The starting design is an antibody Fv that sits across a helical face of its target, a bacterial transglycosylase SLT domain-containing protein, and reaches onto an acidic loop beside it.

Target sequence: MNVWLAIWRILDFASFVEIPQEQVQIAESVCSYEWEDSDCVEALGIVWCESLGNPRVYNGVDHGHFQVNEFYWANVFGKKTWAKRYDISTNTAMAHHIYNTKGAWRLWTCGRK

Starting design: VH: QVQLQESGPGLVKPSETLSLTCTVSGFSVSGNDLHWVRQAPGKGLEWLGVILSVDITKYNTPFTSRLTISVDTSKNQFSLKLSSVTAADTAVYYCARQYKPGFWHWGQGTLVTVSS VL: EIVLTQSPDFQSVTPKEKVTITCRASQSVESYLHWYQQKPDQSPKLLIKHASQSLSGIPSRFSGSGSGTDFTLTINSLEAEDAATYYCQQTDGLPVTFGQGTKLEIK

Modelled complex:
């Protein structure tokens, strides 16, 4: 268990709030990837800003914890992959490919500081 | 350092399945976008497809019915299978790692000849 | 599918001269256009990424420009070792596509 997970468990106990398992799953998924010229901590910052770590967020055009845009990306990834757009592993994989293809966090609103 | 190397049979009979493996070092096949590209003798580069995770792939349109790209995380390898091959599938096959942006890391390439 | 058309297909050039290779996309790819060098019997080598971004280990005589549909690779003082085939590639969409290639030879 890494130091950040231990800190979260202490805070959850003290606050009477369980650590959301989906947040742990998102962190593990995102940090399993290499984010060239970045890191998974920055990627998790984008996730938090985009969706507050909620894998089910939908705003009418953007989907999941990385808020992947349907109009740009549904046809790119194809029907089989897009059907899984709310699966934590699939949403992360799509976001990683987008980042790796387009070369910047600027494609995300939360990557424009 | 980062290295990719293709391996597999150099000769495949028509109608059979072409099968290649890319062995990688210096990075994990998990968490990387991994591509196959081929080049027919004297011709240009043709993108075949990409694997984004164990179950997430995208193939170039002419190959969607014949191509399978897969990953073996325990061996740090990813693979290509192309079924029902013809002489038109004779080419040098490259594996490549997408490294933001563009394909920074390429294997040396392996020639596969489809012939009786 | 995004078609990339390079020009010229072939060029025979004198050392020290400036060489220009163009790539035209069938639709805008913004700046998601990359250039590769391929020498005989070798795998492609990335020269320029994101239309114009330099790479460590690539000689400064190589530069790229353009956005949208029209892109240019420039070799500002050709050297004998630059004899190769050059490809443009777009990654704005899937499928990933390459130009047909431009072969440079030394006079």
């Amino acid at each position: 268990m890494n130091v950040w997970l231990a800190i979260w468990r202490i805070l959850d106990f003290a606050s009477f709030v369980e650590i959301p398992q989906e947040q742990v799953q998102i962190a593990e998924s995102v940090c399993s990837y290499e984010w060239e010229d970045s890191d998974c901590v920055e990627a998790l910052g984008i996730v938090w800003c985009e969706s507050l770590g909620n894998p089910r967020v939908y705003n009418g055009v953007d989907h999941g914890h990385f808020q992947v845009n349907e109009f740009y990306w549904a046809n790119v990834f194809g029907k089989k992959t897009w059907a899984k757009r709310y699966d934590i592993s699939t949403n992360t994989a799509m976001a990683h490919h987008i980042y790796n293809t387009k070369g910047a966090w600027r494609l995300w609103t939360c990557g424009r500081k | 350092q980062v290295q990719l190397q293709e391996s597999g049979p150099g000769l495949v009979k028509p109608s059979e399945t072409l099968s290649l493996t890319c062995t990688v070092s210096g990075f994990s096949v998990s968490g990387n976008d991994l591509h196959w590209v081929r080049q027919a003798p004297g011709k240009g580069l043709e993108w075949l497809g990409v694997i984004l995770s164990v179950d997430i792939t995208k193939y170039n349109t002419p190959f969607t019915s014949r191509l399978t790209i897969s990953v073996d995380t325990s061996k740090n390898q990813f693979s290509l299978k192309l079924s029902s091959v013809t002489a038109a599938d004779t080419a040098v096959y490259y594996c490549a790692r997408q490294y933001k942006p563009g394909f920074w890391h390429w294997g040396q390439g392996t020639l596969v000849t489809v012939s009786s | 599918e995004i078609v990339l058309t390079q020009s010229p297909d072939f060029q025979s050039v004198t050392p020290k001269e400036k060489v220009t290779i163009t790539c035209r996309a069938s639709q805008s790819v913004e700046s998601y256009l990359h250039w590769y060098q391929q020498k005989p019997d070798q795998s492609p080598k990335l020269l320029i990424k994101h239309a114009s971004q330099s790479l460590s280990g690539i000689p400064s005589r190589f530069s790229g420009s353009g956005s949208g549909t029209d892109f240019t690779l420039t070799i500002n003082s050709l050297e004998a070792e630059d004899a190769a085939t050059y490809y443009c590639q777009q990654t704005d969409g899937l499928p990933v596509t390459f130009g047909q290639g431009t072969k440079l030879e030394i006079k």

All structures and changes in binding described here are computational predictions, and none has been checked by experiment. Numbering is sequential along each chain, not by an antibody scheme. Binder residues carry VH or VL, and residues without either label belong to the target.

At the center, VH D33 hydrogen-bonds to target H96, H97 and N100, VH Q98 to N100 and T101, and VH L52 rests against F77 and H97. On the acidic loop, VH R97 and VH K100 form salt bridges with E34 and D37, respectively. VL Y32 and VL D92 meet target K102.

## Trial 1: VH position 54

VH V54A is predicted to leave binding about the same. Neither valine nor alanine holds a lasting contact with the target from this CDR-H2 position, so trimming the side chain probably removes little of use. The starting design remains the incumbent, the best so far and the base for the next replacement.

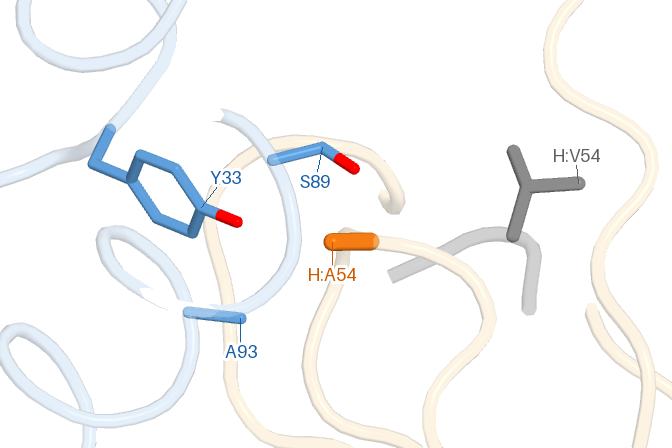
VH V54A near target Y33, S89 and A93, with the old binder overlaid on the new pose, the old side chain gray, the new one orange and target residues blue. In every panel, a dashed line is a polar contact in that particular model; only those that persist from model to model count as bonds in the text.

## Trial 2: VH position 53

VH S53P is computed to be roughly neutral and is not kept. Serine only grazes target Y33 and A93, whereas proline settles against Y33. Elsewhere, the backbone hydrogen bond between VH G31 and E34 is lost, VH D33 releases H96, and VH I56 leaves T90. The new packing may offset these losses.

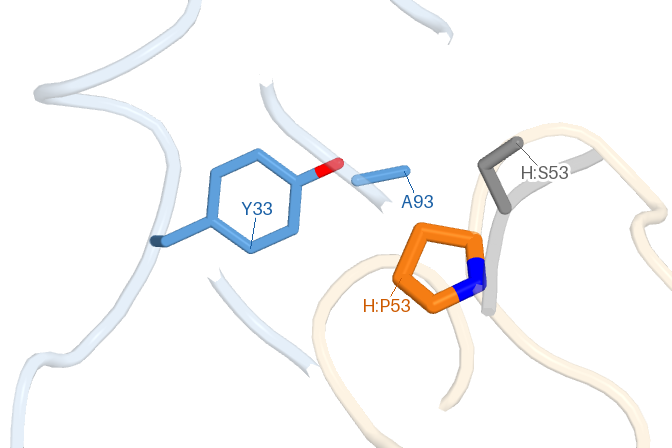
VH S53P beside target Y33 and A93.

## Trial 3: VL position 32

VL Y32T is predicted to strengthen binding greatly. The CDR-L1 tyrosine lies against target K102; threonine instead hydrogen-bonds to that lysine and packs against T101. VL E30 also gains a salt bridge to K102, and VH P101 meets G103, although VH K58 and VH K100 give up some contacts. The smaller side chain plausibly lets polar partners gather around the lysine's charged tip. This variant becomes the incumbent.

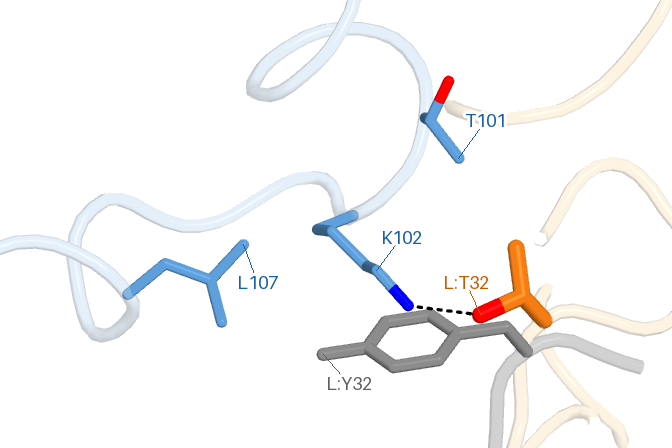
VL Y32T with target T101, K102 and L107.

## Trial 4: VH position 53 again

On the new incumbent, VH S53P is predicted to weaken binding, and it is dropped. Proline again rests on target Y33 at the expense of the bonds from VH G31 to E34 and VH D33 to H96. This time VH D33 also loses its packing against H97, which may tip the balance despite gains at E36 and K102. The same replacement can fare differently in different backgrounds.

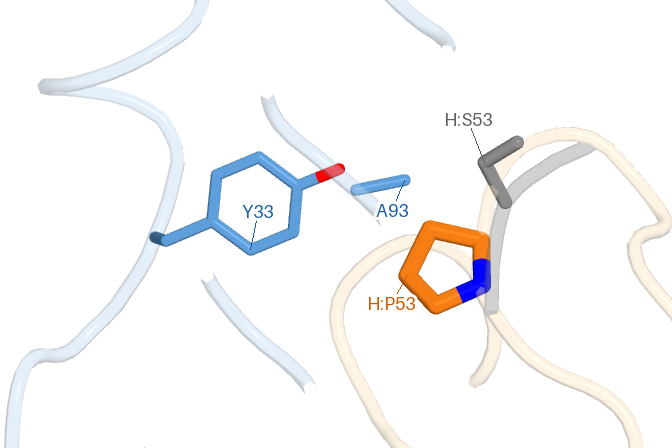
VH S53P with target Y33 and A93.

## Trial 5: VH positions 33 and 101

VH D33T + VH P101G is computed to be favorable, and both are carried forward. Threonine keeps aspartate's hydrogen bond to target N100 but loses H96 and H97. In CDR-H3, glycine trades proline's contact with G103 for a backbone-to-backbone hydrogen bond with N100. The VH K100 backbone also bonds to N100, while VH Q98 releases T101.

Unlike proline, glycine has a backbone NH and bends freely, which could help the loop fit against N100. Because the replacements arrive together, neither can be credited alone.

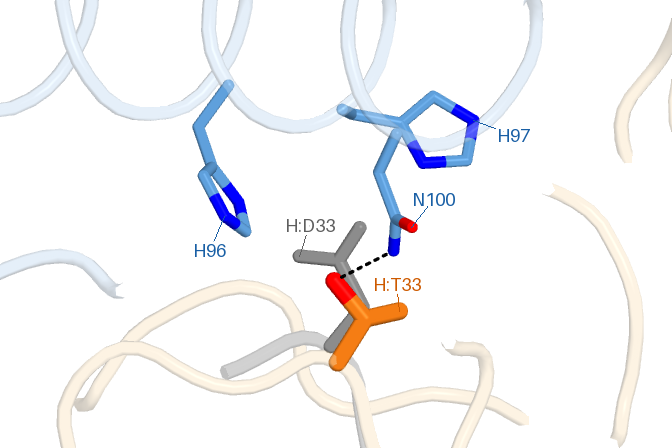
VH D33T with target H96, H97 and N100.

## Trial 6: VH position 33 and VL position 30

VH T33D + VL E30D is predicted to strengthen binding further, giving a new incumbent. The restored aspartate recovers target H96 and H97 while keeping N100. At VL 30, the shorter acid preserves the salt bridge to K102. Hydrogen bonds also form from VH K58 to the V76 backbone, VH Q98 to T101, and the VH G101 backbone to N100. Regaining the histidines is a plausible explanation, but the VL replacement may contribute too.

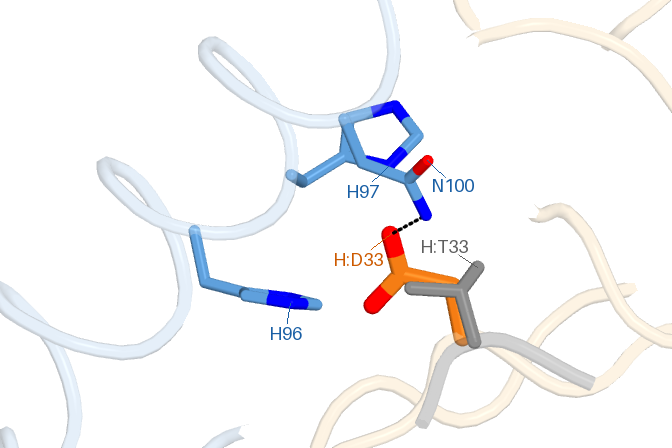
VH T33D with target H96, H97 and N100.

## Trial 7: VH position 52

VH L52V is computed to be strongly unfavorable, so leucine stays. Leucine spans target F77 and H97; the shorter valine touches A93 and H97 but no longer reaches F77. Hydrogen bonds from VH G31 to E34, VH D33 to H96 and VH Q98 to T101 disappear as well. Leucine's length seems both to cover the aromatic surface and to help seat the surrounding polar groups.

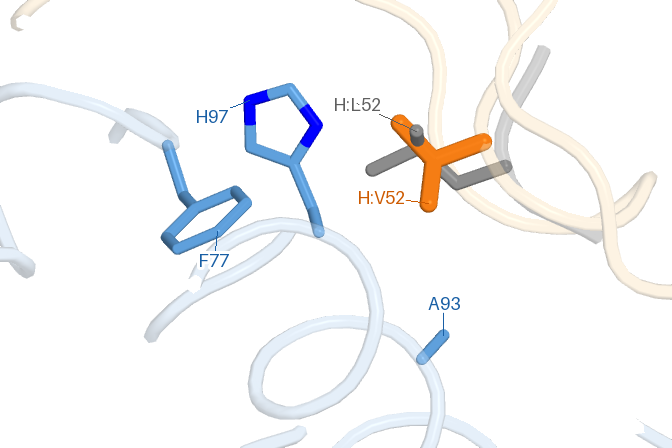
VH L52V among target F77, A93 and H97.

## Trial 8: VH positions 33 and 97

VH D33Y + VH R97M is predicted to weaken binding sharply, and the incumbent stands. The variant cannot be placed reliably on the target, so its contacts are unknown. Chemically, tyrosine puts a bulky ring where aspartate bonds to H96, H97 and N100, and uncharged methionine cannot reproduce arginine's salt bridge to E34. Either change could be responsible.

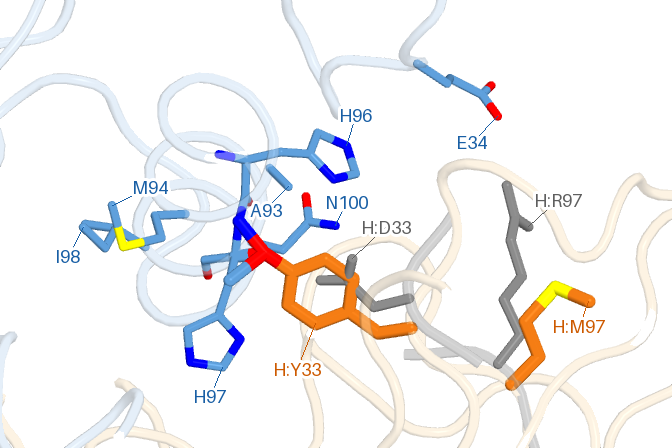
VH D33Y + VH R97M, with target residues including E34, H96, H97 and N100.

## Trial 9: VH positions 33 and 58

The pair VH D33T + VH K58G is computed to be highly unfavorable and is set aside. Threonine again holds only target N100, and glycine loses lysine's hydrogen bond to the V76 backbone. VH Q98 and VH G101 also lose contacts around N100 and T101. VH T33 belongs to a favorable pair in trial 5, so it would be hasty to blame it alone; giving up the histidines and V76 together may be the problem.

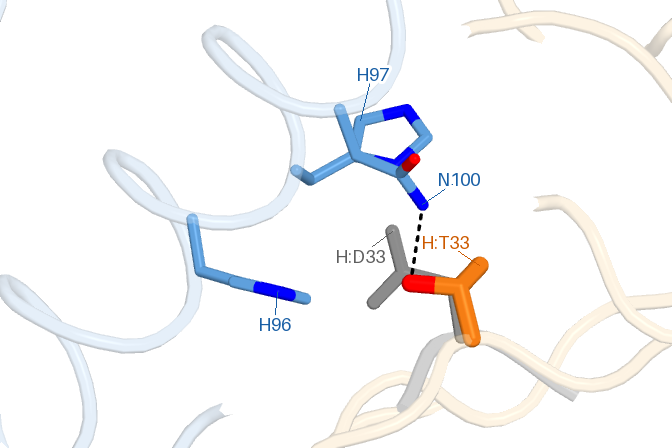
VH D33T beside target H96, H97 and N100.

## Trial 10: VH position 31 and VL position 32

VH G31T + VL T32L is predicted to weaken binding greatly, and neither is retained. VH T31 leans on target S32 and Y33 but lacks glycine's backbone bond to E34. VL L32 packs against T101 and K102, yet has no hydroxyl to bond with the lysine. The bonds from VH D33 to H96 and VH K58 to V76 go too. Both sites exchange a hydrogen bond for packing, apparently a poor trade, though their shares cannot be separated.

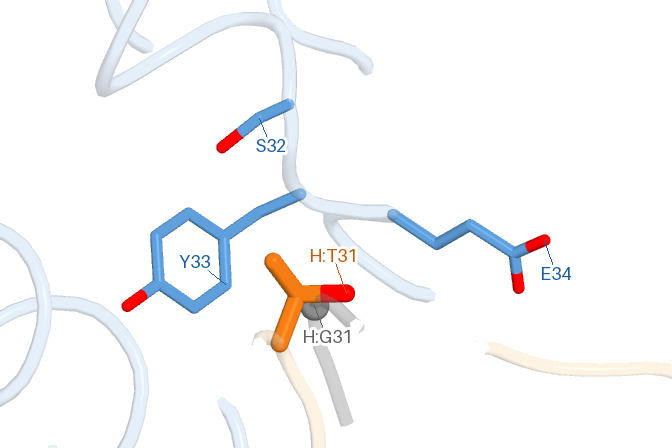
VH G31T with target S32, Y33 and E34.

## Trial 11: VH position 33

On its own, VH D33N is computed to be unfavorable, so aspartate stays. Asparagine still hydrogen-bonds to target H96 and H97, but loses the bond to N100 and the packing on H97. VH K58 releases V76, and VH G101 loses part of its hold on N100. Since the two side chains are nearly the same size, the result suggests that the carboxylate's charge or its hydrogen-bond-accepting oxygens matter here.

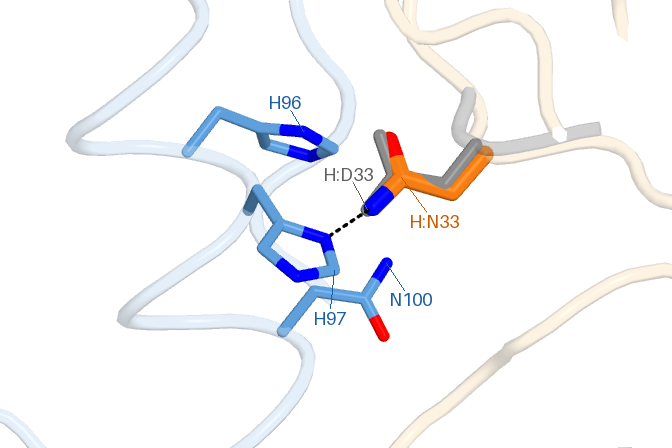
VH D33N with target H96, H97 and N100.

## Trial 12: VH position 98

VH Q98Y is predicted to weaken binding severely and is discarded. In the incumbent, this glutamine lies against target N100, bonds to it through the backbone, and hydrogen-bonds to T101. No trustworthy arrangement emerges for the variant, so there are no new contacts to explain the result. A rigid ring may simply not fit where the slender amide does.

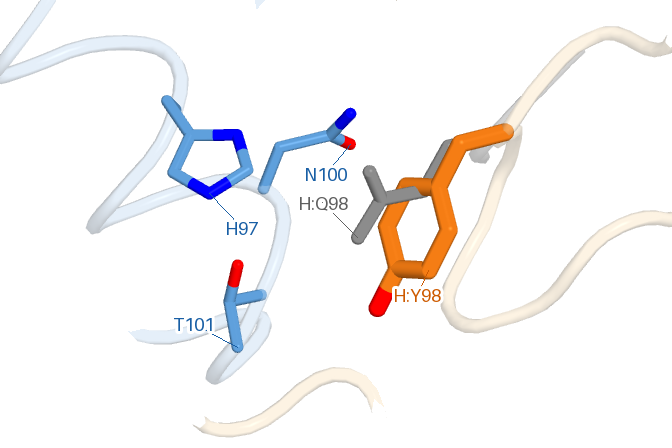
VH Q98Y with target H97, N100 and T101.

## Trial 13: VH positions 33 and 53

Combining VH D33Y + VH S53P is computed to be strongly unfavorable, leaving the incumbent in place. The modelled complex is too uncertain to read. Tyrosine removes the carboxylate facing target H96, H97 and N100, and proline alone already disturbs the H96 bond in trials 2 and 4, so both may act on the same patch.

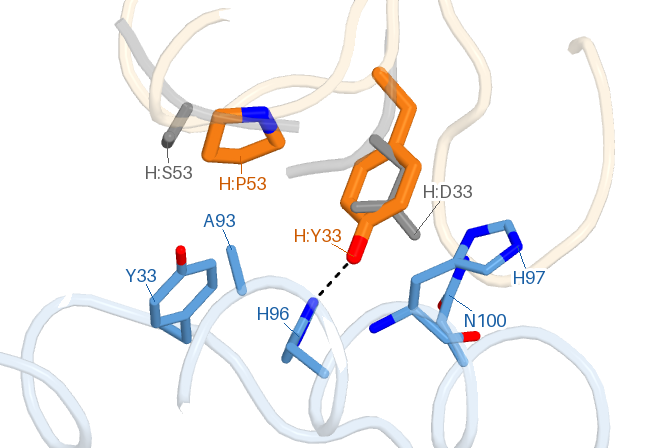
VH D33Y + VH S53P with target Y33, A93, H96, H97 and N100.

## Trial 14: VH positions 98 and 101

With VH Q98W + VH G101S, binding is predicted to weaken greatly, and the pair is dropped. Both original residues hold target N100 through their backbones, but how their replacements sit is unresolved. Tryptophan adds considerable bulk and serine restricts the backbone more than glycine does; either might prevent the close approach of CDR-H3.

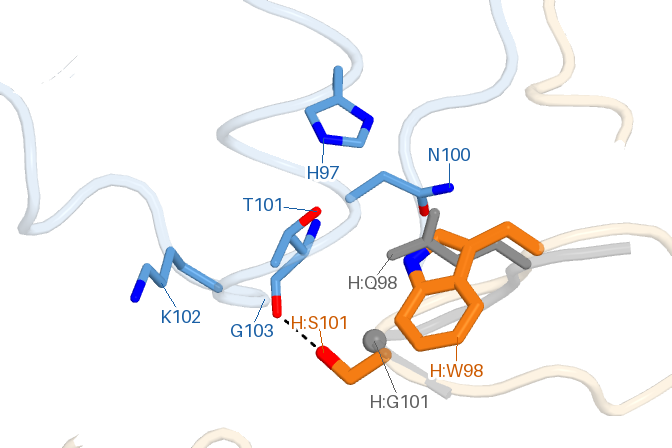
VH Q98W + VH G101S with target H97, N100, T101, K102 and G103.

## Trial 15: VH positions 33 and 52

VH D33S + VH L52S is computed to be very unfavorable and is not adopted. VH S33 only brushes target H96 and N100, without aspartate's hydrogen bonds. VH S52 skims Y33 and H97 and loses leucine's contact with F77. VH D55 gains a salt bridge to K84, and VH I56 shifts from T90 to A93 and M94, but these gains apparently cannot make up for a poorly filled center.

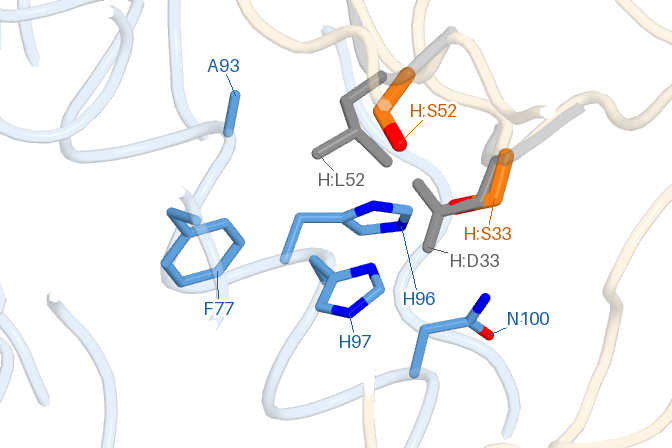
VH D33S + VH L52S with target F77, A93, H96, H97 and N100.

## Trial 16: VH position 58

For VH K58N, predicted binding is essentially unchanged, and the incumbent keeps lysine. Asparagine preserves the hydrogen bond to the target V76 backbone and also reaches the backbone of F77. This suggests that a hydrogen-bonding side chain suffices here, with no need for positive charge.

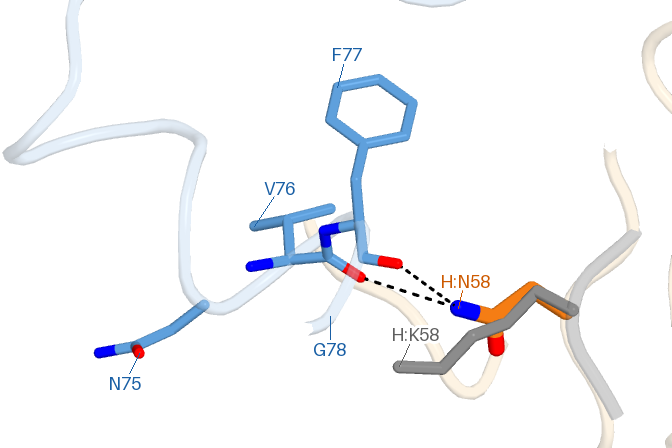
VH K58N with target N75, V76, F77 and G78.

## Trial 17: VH position 30 and VL position 91

VH S30Q + VL T91H is computed to be about neutral, so the incumbent holds. Glutamine, like serine, scarcely reaches target S32. Histidine turns threonine's faint contact with T101 into packing and hydrogen-bonds to H97. However, VL D30 loses its salt bridge to K102, VL T32 its packing on T101, and VL L94 its contact with F77. The gains and losses may cancel.

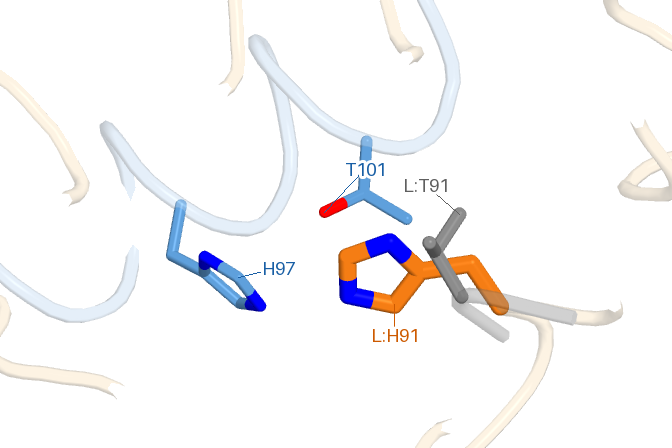
VL T91H with target H97 and T101.

## The resulting design and the target's preferences

The best design overall is the incumbent from trial 6. It differs from the start by VH P101G + VL E30D + VL Y32T and is predicted to bind much more strongly, with a confidently modelled interface.

Final design: VH: QVQLQESGPGLVKPSETLSLTCTVSGFSVSGNDLHWVRQAPGKGLEWLGVILSVDITKYNTPFTSRLTISVDTSKNQFSLKLSSVTAADTAVYYCARQYKGGFWHWGQGTLVTVSS VL: EIVLTQSPDFQSVTPKEKVTITCRASQSVDSTLHWYQQKPDQSPKLLIKHASQSLSGIPSRFSGSGSGTDFTLTINSLEAEDAATYYCQQTDGLPVTFGQGTKLEIK

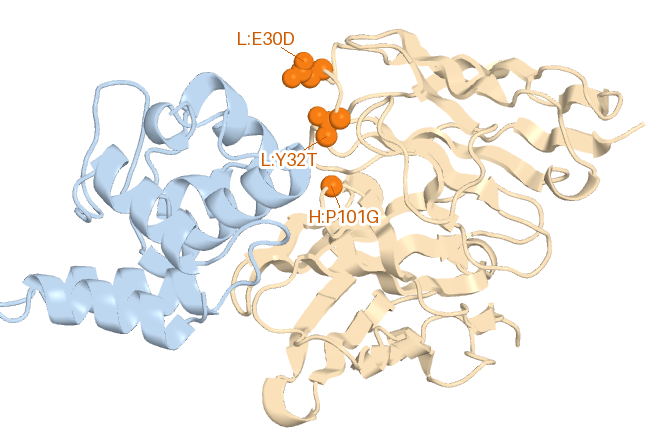
The whole final complex, with the target pale blue, the binder pale orange and side chains that differ from the start as orange spheres.

The predictions favor a binder built around target H96, H97, N100, T101 and K102. At VH 33 they prefer aspartate: asparagine is weaker, threonine appears in both a favorable and an unfavorable pair, and pairs containing tyrosine or serine fare badly. VH 52 calls for a hydrophobic side chain long enough to reach F77, as leucine does. Against N100, the favored CDR-H3 has glutamine at VH 98 and glycine at VH 101, though the glycine is never tested alone.

Around target K102, the clearest predicted gain comes from a small, hydrogen-bonding threonine at VL 32, flanked by acids at VL 30 and VL 92. The favored design also keeps VH R97 and VH K100 opposite the acidic loop, and the VH G31 backbone against E34. VH 54 tolerates alanine, and VH 58 accepts lysine or asparagine. The predictions argue against aromatic bulk at VH 33 or VH 98, a shorter side chain at VH 52, proline at VH 53, and new packing at the rim that costs hydrogen bonds at the center.